Mutations in an antibody Fv against a FeoA family protein

The target is a FeoA family protein from Campylobacterales: MTLDEIIPYKPAIIKEITASGILLQKLFDMGFIEGTSIKLIRHSPLKDPIEVELLSYHITLRVNEAKAVKVSYE

The starting Fv, numbered sequentially along each chain: VH: EVQLVQSGAEVKKPGESLKISCKGSGYDFSYHPIGWVRQMPGKGLEWMGMISPGNSKAYYSEKFKVQVTISADKSISTAYLQWSSLKASDTAMYYCARKELTPDSVSYYWGQGTLVTVSS VL: DIVMTQTPLSLSVTPGQPASISCRSSQSLVSEYVKALLHWYLQKPGQSPQLLIYEISNRASGVPDRFSGSGSGTDFTLKISRVEAEDVGVYYCMQRFPMTRTFGQGTKVEIK

The two are predicted to dock like this:
């Protein structure tokens, strides 16, 4: 499943990043690496962007960016 | 109850190695980063770094990145802070901590601290 | 490196009076992807630190409403509307810009 589809506040593990180019580098620089725990916090009132917690800090992502992050609950 | 329990106080000499521990209980250890904080005697708090237990990836402040090693063993829910060669300036209290986020609040759980004394 | 500068470093307050602590960052804590994250911690005598305020202005679980945080850009403030004896300790701000964290020097609050 992808990051935008997970249950809010239930932690998941990053399994794969399917992005390429500039987006891949940005996600990597923010700590989006296989095995890192991630949590969906909320969707914005306009449904886009979303807020996630990664490495104990909060990141705002576009929904299409979040779809490039594959996760599981293990 | 979420708890972080640290290993006991240490008295060491310069040049010796040391590994101190922080055991997490009451939660799934693999999902929650653990940070390390130093407090030298009479001084303020310094963030040293953290570990992501799921992939064992450690992140360090620039000051500490070559001075210590941060690791974890998720099979026993334990994070570690390690020196290969202690200096007198490593004398400090060391805390581990992790963040807790719920829909209604944010809090941190802190270990009780490990006092490390390095003297000739 | 982001340097966090607190003022004052020491504060002696009569019970019931207000207190104010400033924290200034060496660069703006605004990011396109990361919410500006400035936290306040309290370390009471002989205790581990505890989170007081997160994300500039939100009180942590169990924190009395006499504590409030505010600020923007590089300048942030913690206020205690009426200081009580239990508020004694050292207050720290901390920035949490992506993958780095830095504490301020601490502000010791004492009862006069």
């Amino acid at each position: 499943m992808t990051l935008d589809e997970i249950i809010p506040y239930k932690p998941a593990i990053i399994k794969e990043i399917t992005a390429s180019g500039i987006l891949l580098q940005k996600l990597f620089d923010m700590g989006f690496i296989e095995g890192t725990s991630i949590k969906l916090i909320r969707h914005s009132p306009l449904k886009d962007p979303i807020e996630v917690e990664l490495l104990s800090y909060h990141i705002t992502l576009r929904v299409n960016e979040a779809k490039a992050v594959k996760v599981s609950y293990e | 109850e979420v708890q972080l329990v640290q290993s006991g106080a240490e008295v060491k000499k310069p040049g010796e190695s040391l590994k101190i521990s922080c055991k997490g209980s009451g939660y799934d250890f693999s999902y929650h980063p653990i940070g390390w904080v130093r407090q030298m005697p009479g001084k303020g708090l310094e963030w040293m770094g953290m570990i992501s237990p799921g992939n064992s990836k450690a992140y360090y402040s620039e000051k500490f990145k070559v001075q210590v090693t941060i690791s974890a063993d998720k099979s026993i829910s334990t994070a570690y802070l390690q020196w290969s060669s202690l200096k007198a300036s490593d004398t400090a209290m060391y805390y581990c901590a992790r963040k807790e986020l719920t829909p209604d609040s944010v809090s941190y759980y802190w270990g009780q601290g490990t006092l490390v004394t390095v003297s000739s | 490196d982001i340097v966090m500068t607190q003022t004052p470093l020491s504060l002696s307050v009569t019970p019931g009076q207000p207190a104010s602590i400033s924290c200034r960052s060496s660069q703006s804590l605004v990011s396109e992807y990361v919410k500006a994250l400035l936290h306040w911690y309290l370390q009471k005598p002989g205790q581990s630190p505890q989170l007081l305020i997160y994300e500039i202005s939100n009180r942590a679980s169990g924190v009395p409403d006499r504590f409030s945080g505010s600020g923007s850009g590089t300048d942030f403030t913690l206020k205690i509307s009426r200081v009580e004896a239990e508020d004694v300790g050292v207050y720290y701000c901390m920035q949490r810009f992506p993958m780095t964290r830095t504490f301020g020097q601490g502000t010791k609050v004492e009862i006069k």

All structures and binding effects described here are computed predictions, not measurements.

1. H:G54P scores below the starting design, which is retained. (H: and L: mark the binder's heavy and light chains; target residues have no prefix.) The CDR-H2 glycine only grazes G35, and the proline variant cannot be placed reliably on the target. Proline may restrict a backbone shape that glycine allows.

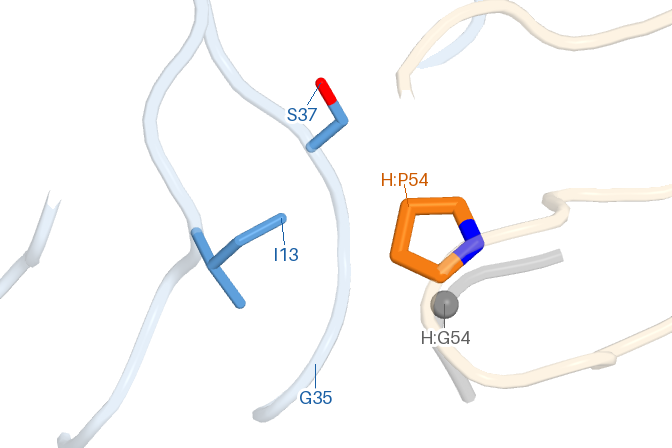
H:G54P beside I13, G35 and S37, with the old side chain gray, the new one orange and target residues blue. Each close-up shows one of several predicted models, with close polar atoms joined by dashes; the text goes by what most predictions agree on, which may be fewer bonds.

2. H:L101T is predicted to boost binding and becomes the best design so far. In CDR-H3, leucine lies against Y9, I41 and E53. Threonine gives up packing but keeps the backbone hydrogen bond to K39 and adds one to E53, while L:E55 loses its bond to H58. A small hydroxyl-bearing side chain probably suits the neighboring carboxylate better than a hydrocarbon does.

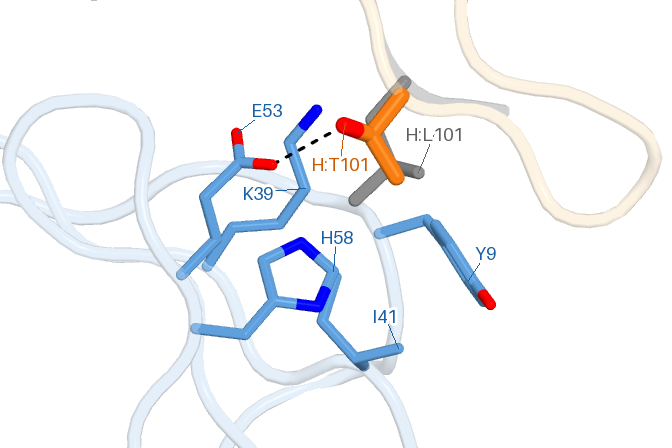
H:L101T among Y9, K39, I41, E53 and H58.

3. With H:N55D, the modelled interaction gets much weaker, so asparagine stays in CDR-H2. Both residues contact G35 and hydrogen-bond to T36, but only asparagine bonds to the E34 backbone. Aspartate lacks the amide donor and brings negative charge near a glutamate, either of which could explain the loss.

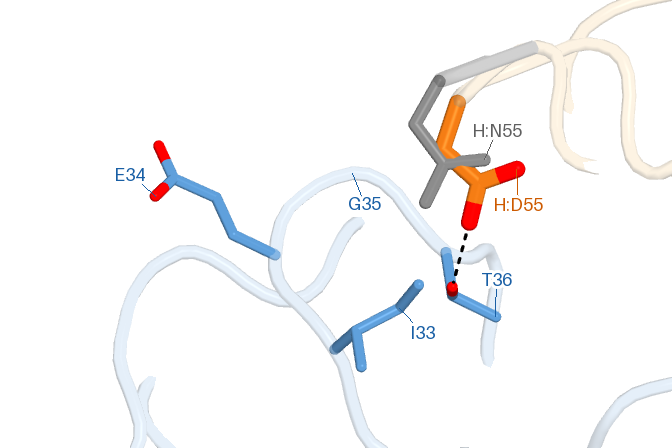
H:N55D beside I33, E34, G35 and T36.

4. H:M50F scores far below the best design so far and is dropped. Either side chain at this CDR-H2 position rests against L55, but with phenylalanine, H:K99 loses its hydrogen bond to H58. The rigid ring may disturb a space that flexible methionine fills comfortably.

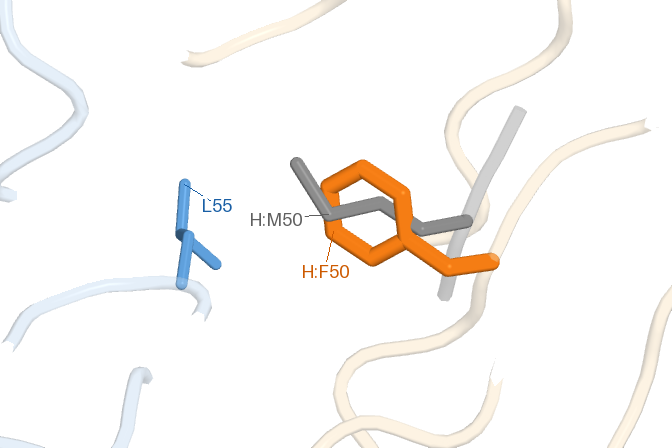
H:M50F next to L55.

5. L:P98G strengthens the modelled interaction and is carried forward. The CDR-L3 proline sits against Y57, which glycine hardly reaches. Elsewhere, H:E100 gains a salt bridge to K39, and L:E55 is no longer close to the like charge of E51. The benefit may therefore be indirect, with a freer loop letting the interface settle differently.

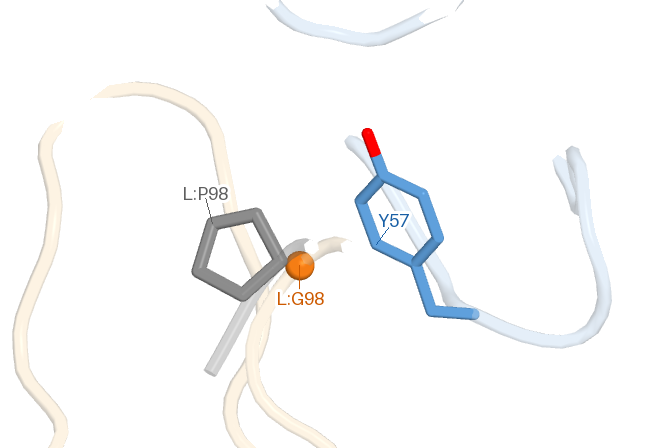
L:P98G next to Y57.

6. H:Y31F/H:T101F is predicted to diminish binding sharply, and neither mutation is kept. In CDR-H1, H:Y31 contacts P11, I13 and S37 and hydrogen-bonds to the Y73 backbone, while H:T101 bonds to K39 and E53. Both positions lose a hydroxyl, but the variant gives no dependable model, and this round cannot apportion the loss.

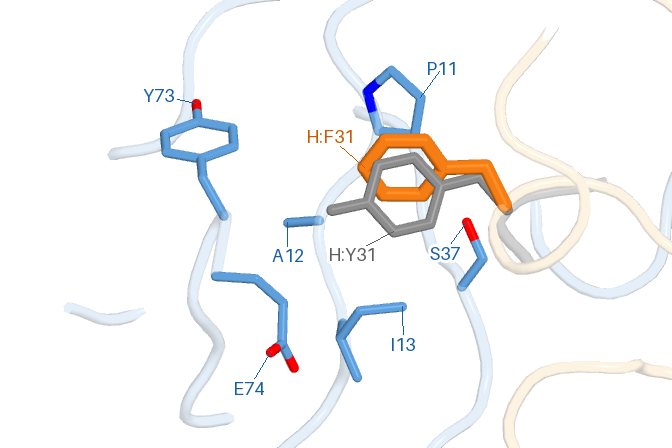
H:Y31F, laid onto the earlier design's pose, with P11, I13, S37 and Y73.

7. H:K99Y scores far lower, leaving lysine in place. This CDR-H3 lysine forms a salt bridge with E53 and hydrogen bonds with H58 and the S56 backbone. Tyrosine merely brushes S56, and L:Y33 also loses packing against L61 and E65. A neutral ring apparently cannot replace a flexible cation among these polar groups.

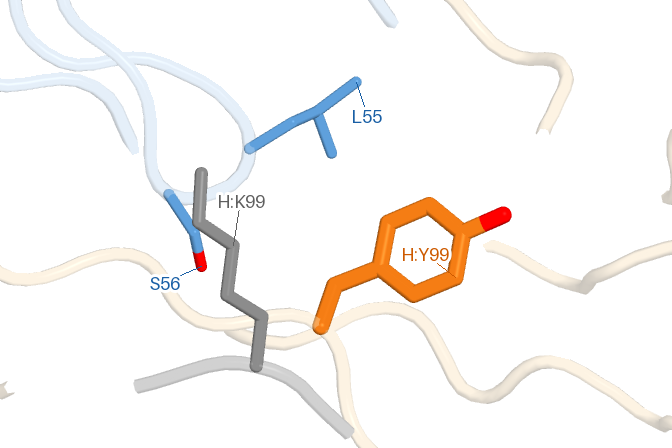
H:K99Y near L55 and S56, with the old binder laid onto the new pose.

8. H:T101F alone greatly weakens the modelled interaction and is discarded. Threonine touches Y9 and bonds to K39 and E53; where the phenylalanine variant sits is uncertain. Its ring is probably too bulky and cannot replace the hydroxyl. This mutation could account for the loss in round 6, leaving the effect of H:Y31F unknown.

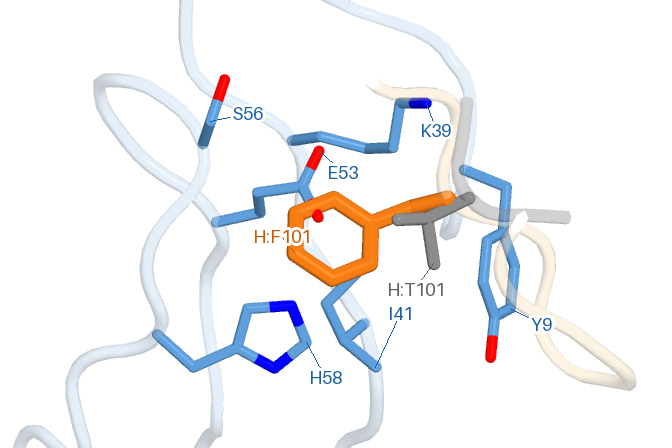
H:T101F, laid onto the earlier design's pose, among Y9, K39, I41 and E53.

9. Predicted binding falls steeply with H:K99H, so lysine again stays. No trustworthy arrangement of the complex emerges. Histidine is shorter and mostly neutral, so it probably cannot maintain the salt bridge to E53, which tyrosine also forfeits.

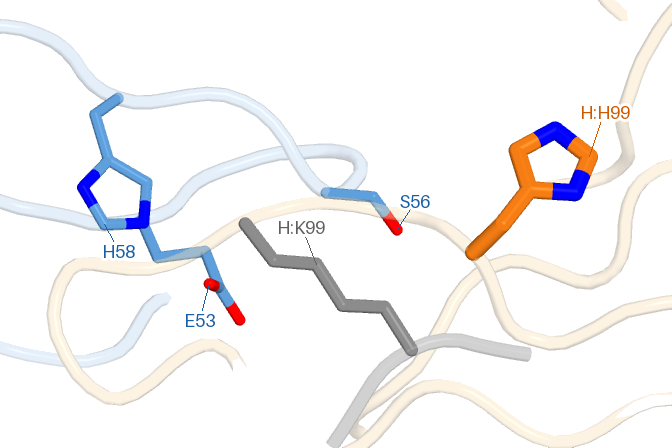
H:K99H, laid onto the earlier design's pose, with E53, S56 and H58.

10. H:T101K scores far below the best design so far and is set aside. Its contacts cannot be assigned with confidence. Lysine could in principle pair with E53, threonine's hydrogen-bond partner, but K39 is also close. Together with leucine and phenylalanine, it suggests that this site prefers a small, uncharged polar residue.

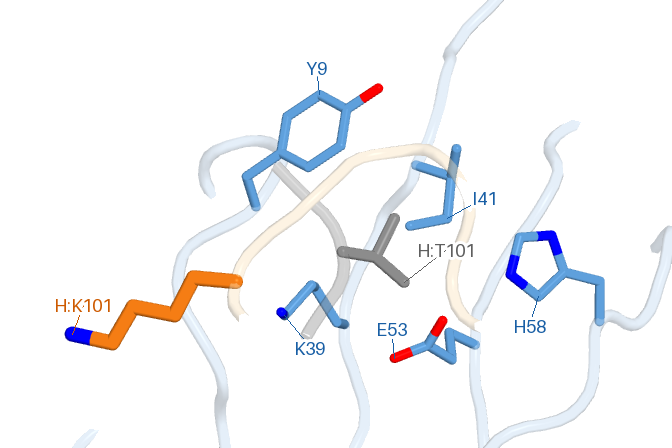
H:T101K, laid onto the earlier design's pose, among Y9, K39, I41 and E53.

11. H:N55Q/L:G98M is predicted to diminish binding, and both mutations are dropped. Glutamine keeps the hydrogen bond to T36 but loses asparagine's contacts with E34 and G35. Methionine adds packing against M30 and Y57, while L:E32 gains a salt bridge to K26 and L:L37 meets Y57. However, H:M50 leaves L55, and H:Y31 and H:K99 lose their bonds to the Y73 and S56 backbones, respectively. The losses seem to outweigh the gains, though neither mutation is isolated.

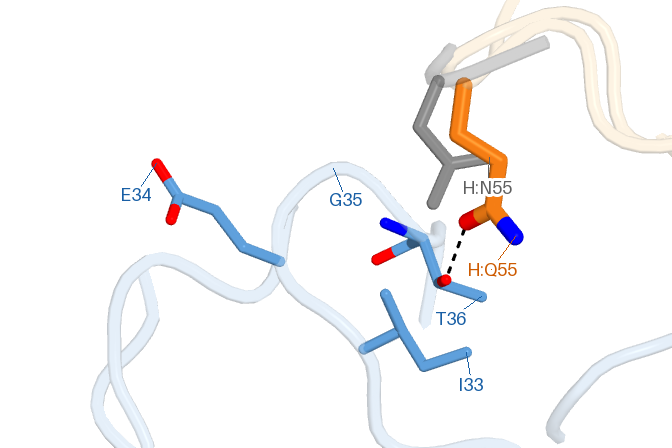
H:N55Q beside I33, E34, G35 and T36.

12. L:R96E scores above the best design so far and takes its place. The CDR-L3 arginine contacts S56 and bonds to its backbone. Glutamate only skims that residue, but L:R101 takes over the bond, and H:K99 loses its bond to H58. These contacts do not clearly explain the gain; reduced crowding of positive charge is one possibility.

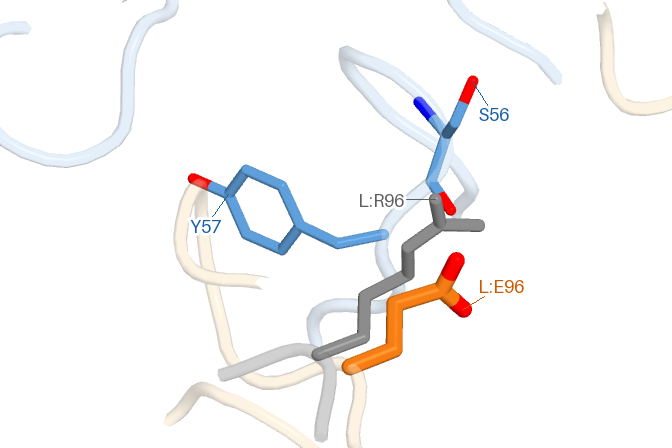
L:R96E beside S56 and Y57.

13. H:D28T leaves predicted binding essentially unchanged and is not adopted. Neither residue at this CDR-H1 position makes lasting contact with the target. H:Y31 loses its hydrogen bond to the Y73 backbone, which suggests that this bond contributes little.

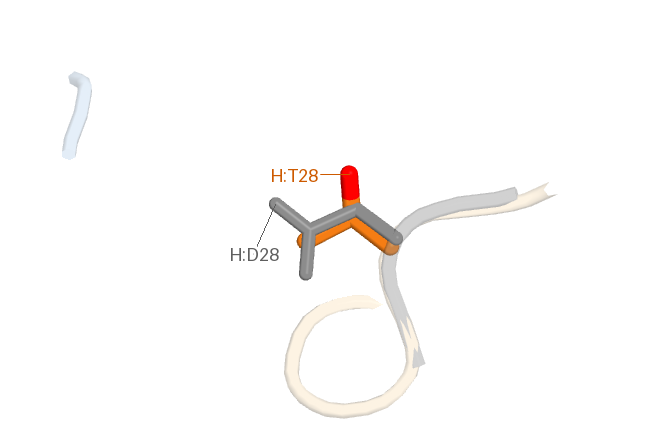
H:D28T, with no target residue close enough to be drawn.

14. H:N55D, now on a design carrying L:R96E/L:P98G, weakens the modelled interaction and is rejected. As in round 3, aspartate keeps the G35 and T36 contacts but loses the bond to the E34 backbone. The penalty is smaller here, yet its recurrence supports a role for the amide.

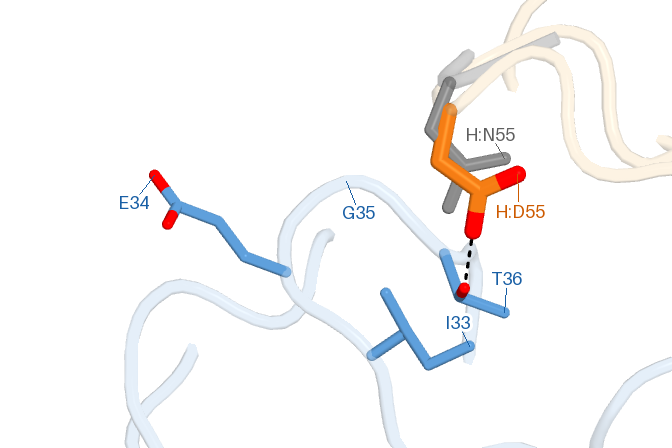
H:N55D with I33, E34, G35 and T36.

15. H:H32Y/H:S105G is predicted to boost binding, and both mutations are kept. In CDR-H1, histidine has no persistent target contact, whereas tyrosine lightly touches P11 and K39. Neither serine nor glycine engages the target from CDR-H3. H:Y31 gains packing against A12, and L:R101 loses its bond to S56. Subtle changes in loop shape may be responsible, but neither mutation can be credited alone.

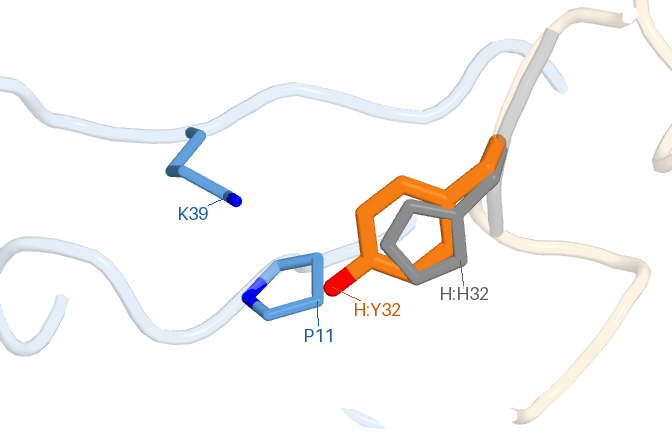
H:H32Y near P11 and K39.

The best design overall carries H:H32Y/H:L101T/H:S105G/L:R96E/L:P98G, scores far above the start and has a confidently predicted interface: VH: EVQLVQSGAEVKKPGESLKISCKGSGYDFSYYPIGWVRQMPGKGLEWMGMISPGNSKAYYSEKFKVQVTISADKSISTAYLQWSSLKASDTAMYYCARKETTPDGVSYYWGQGTLVTVSS VL: DIVMTQTPLSLSVTPGQPASISCRSSQSLVSEYVKALLHWYLQKPGQSPQLLIYEISNRASGVPDRFSGSGSGTDFTLKISRVEAEDVGVYYCMQEFGMTRTFGQGTKVEIK

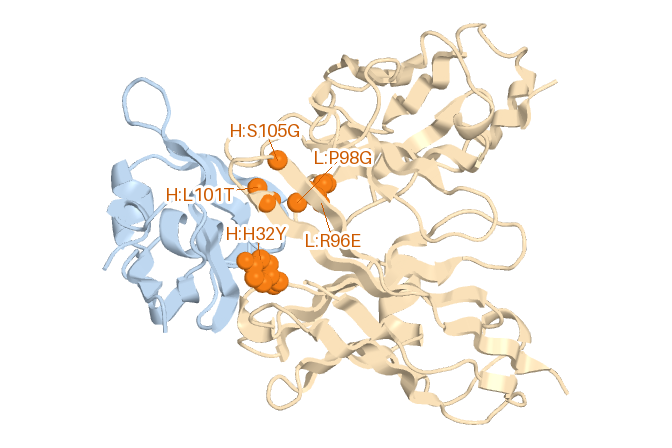
The whole final complex, with the target pale blue, the binder pale orange and side chains that differ from the start as orange spheres.

Against this target, the predictions favor a polar CDR-H3: lysine at H:99 and threonine at H:101 both engage E53, while H:E100 pairs with K39. They also favor asparagine at H:55, whose short amide reaches both T36 and the E34 backbone.

Nonpolar contacts surround these bonds in the model. H:P33, H:M50, H:Y59 and L:M99 gather around L55, and H:Y31 covers P11 through I13. In CDR-L1, L:Y33 and L:K35 pair backbone to backbone with T60 and H58 and also engage E65 and E51, respectively, although neither is varied here. Glutamate at L:96, glycine at L:98 and the H:Y32/H:G105 pair are favored despite little direct contact.

The predictions argue against proline at H:54, phenylalanine at H:50, aspartate at H:55, aromatic replacements for H:K99 and large side chains at H:101.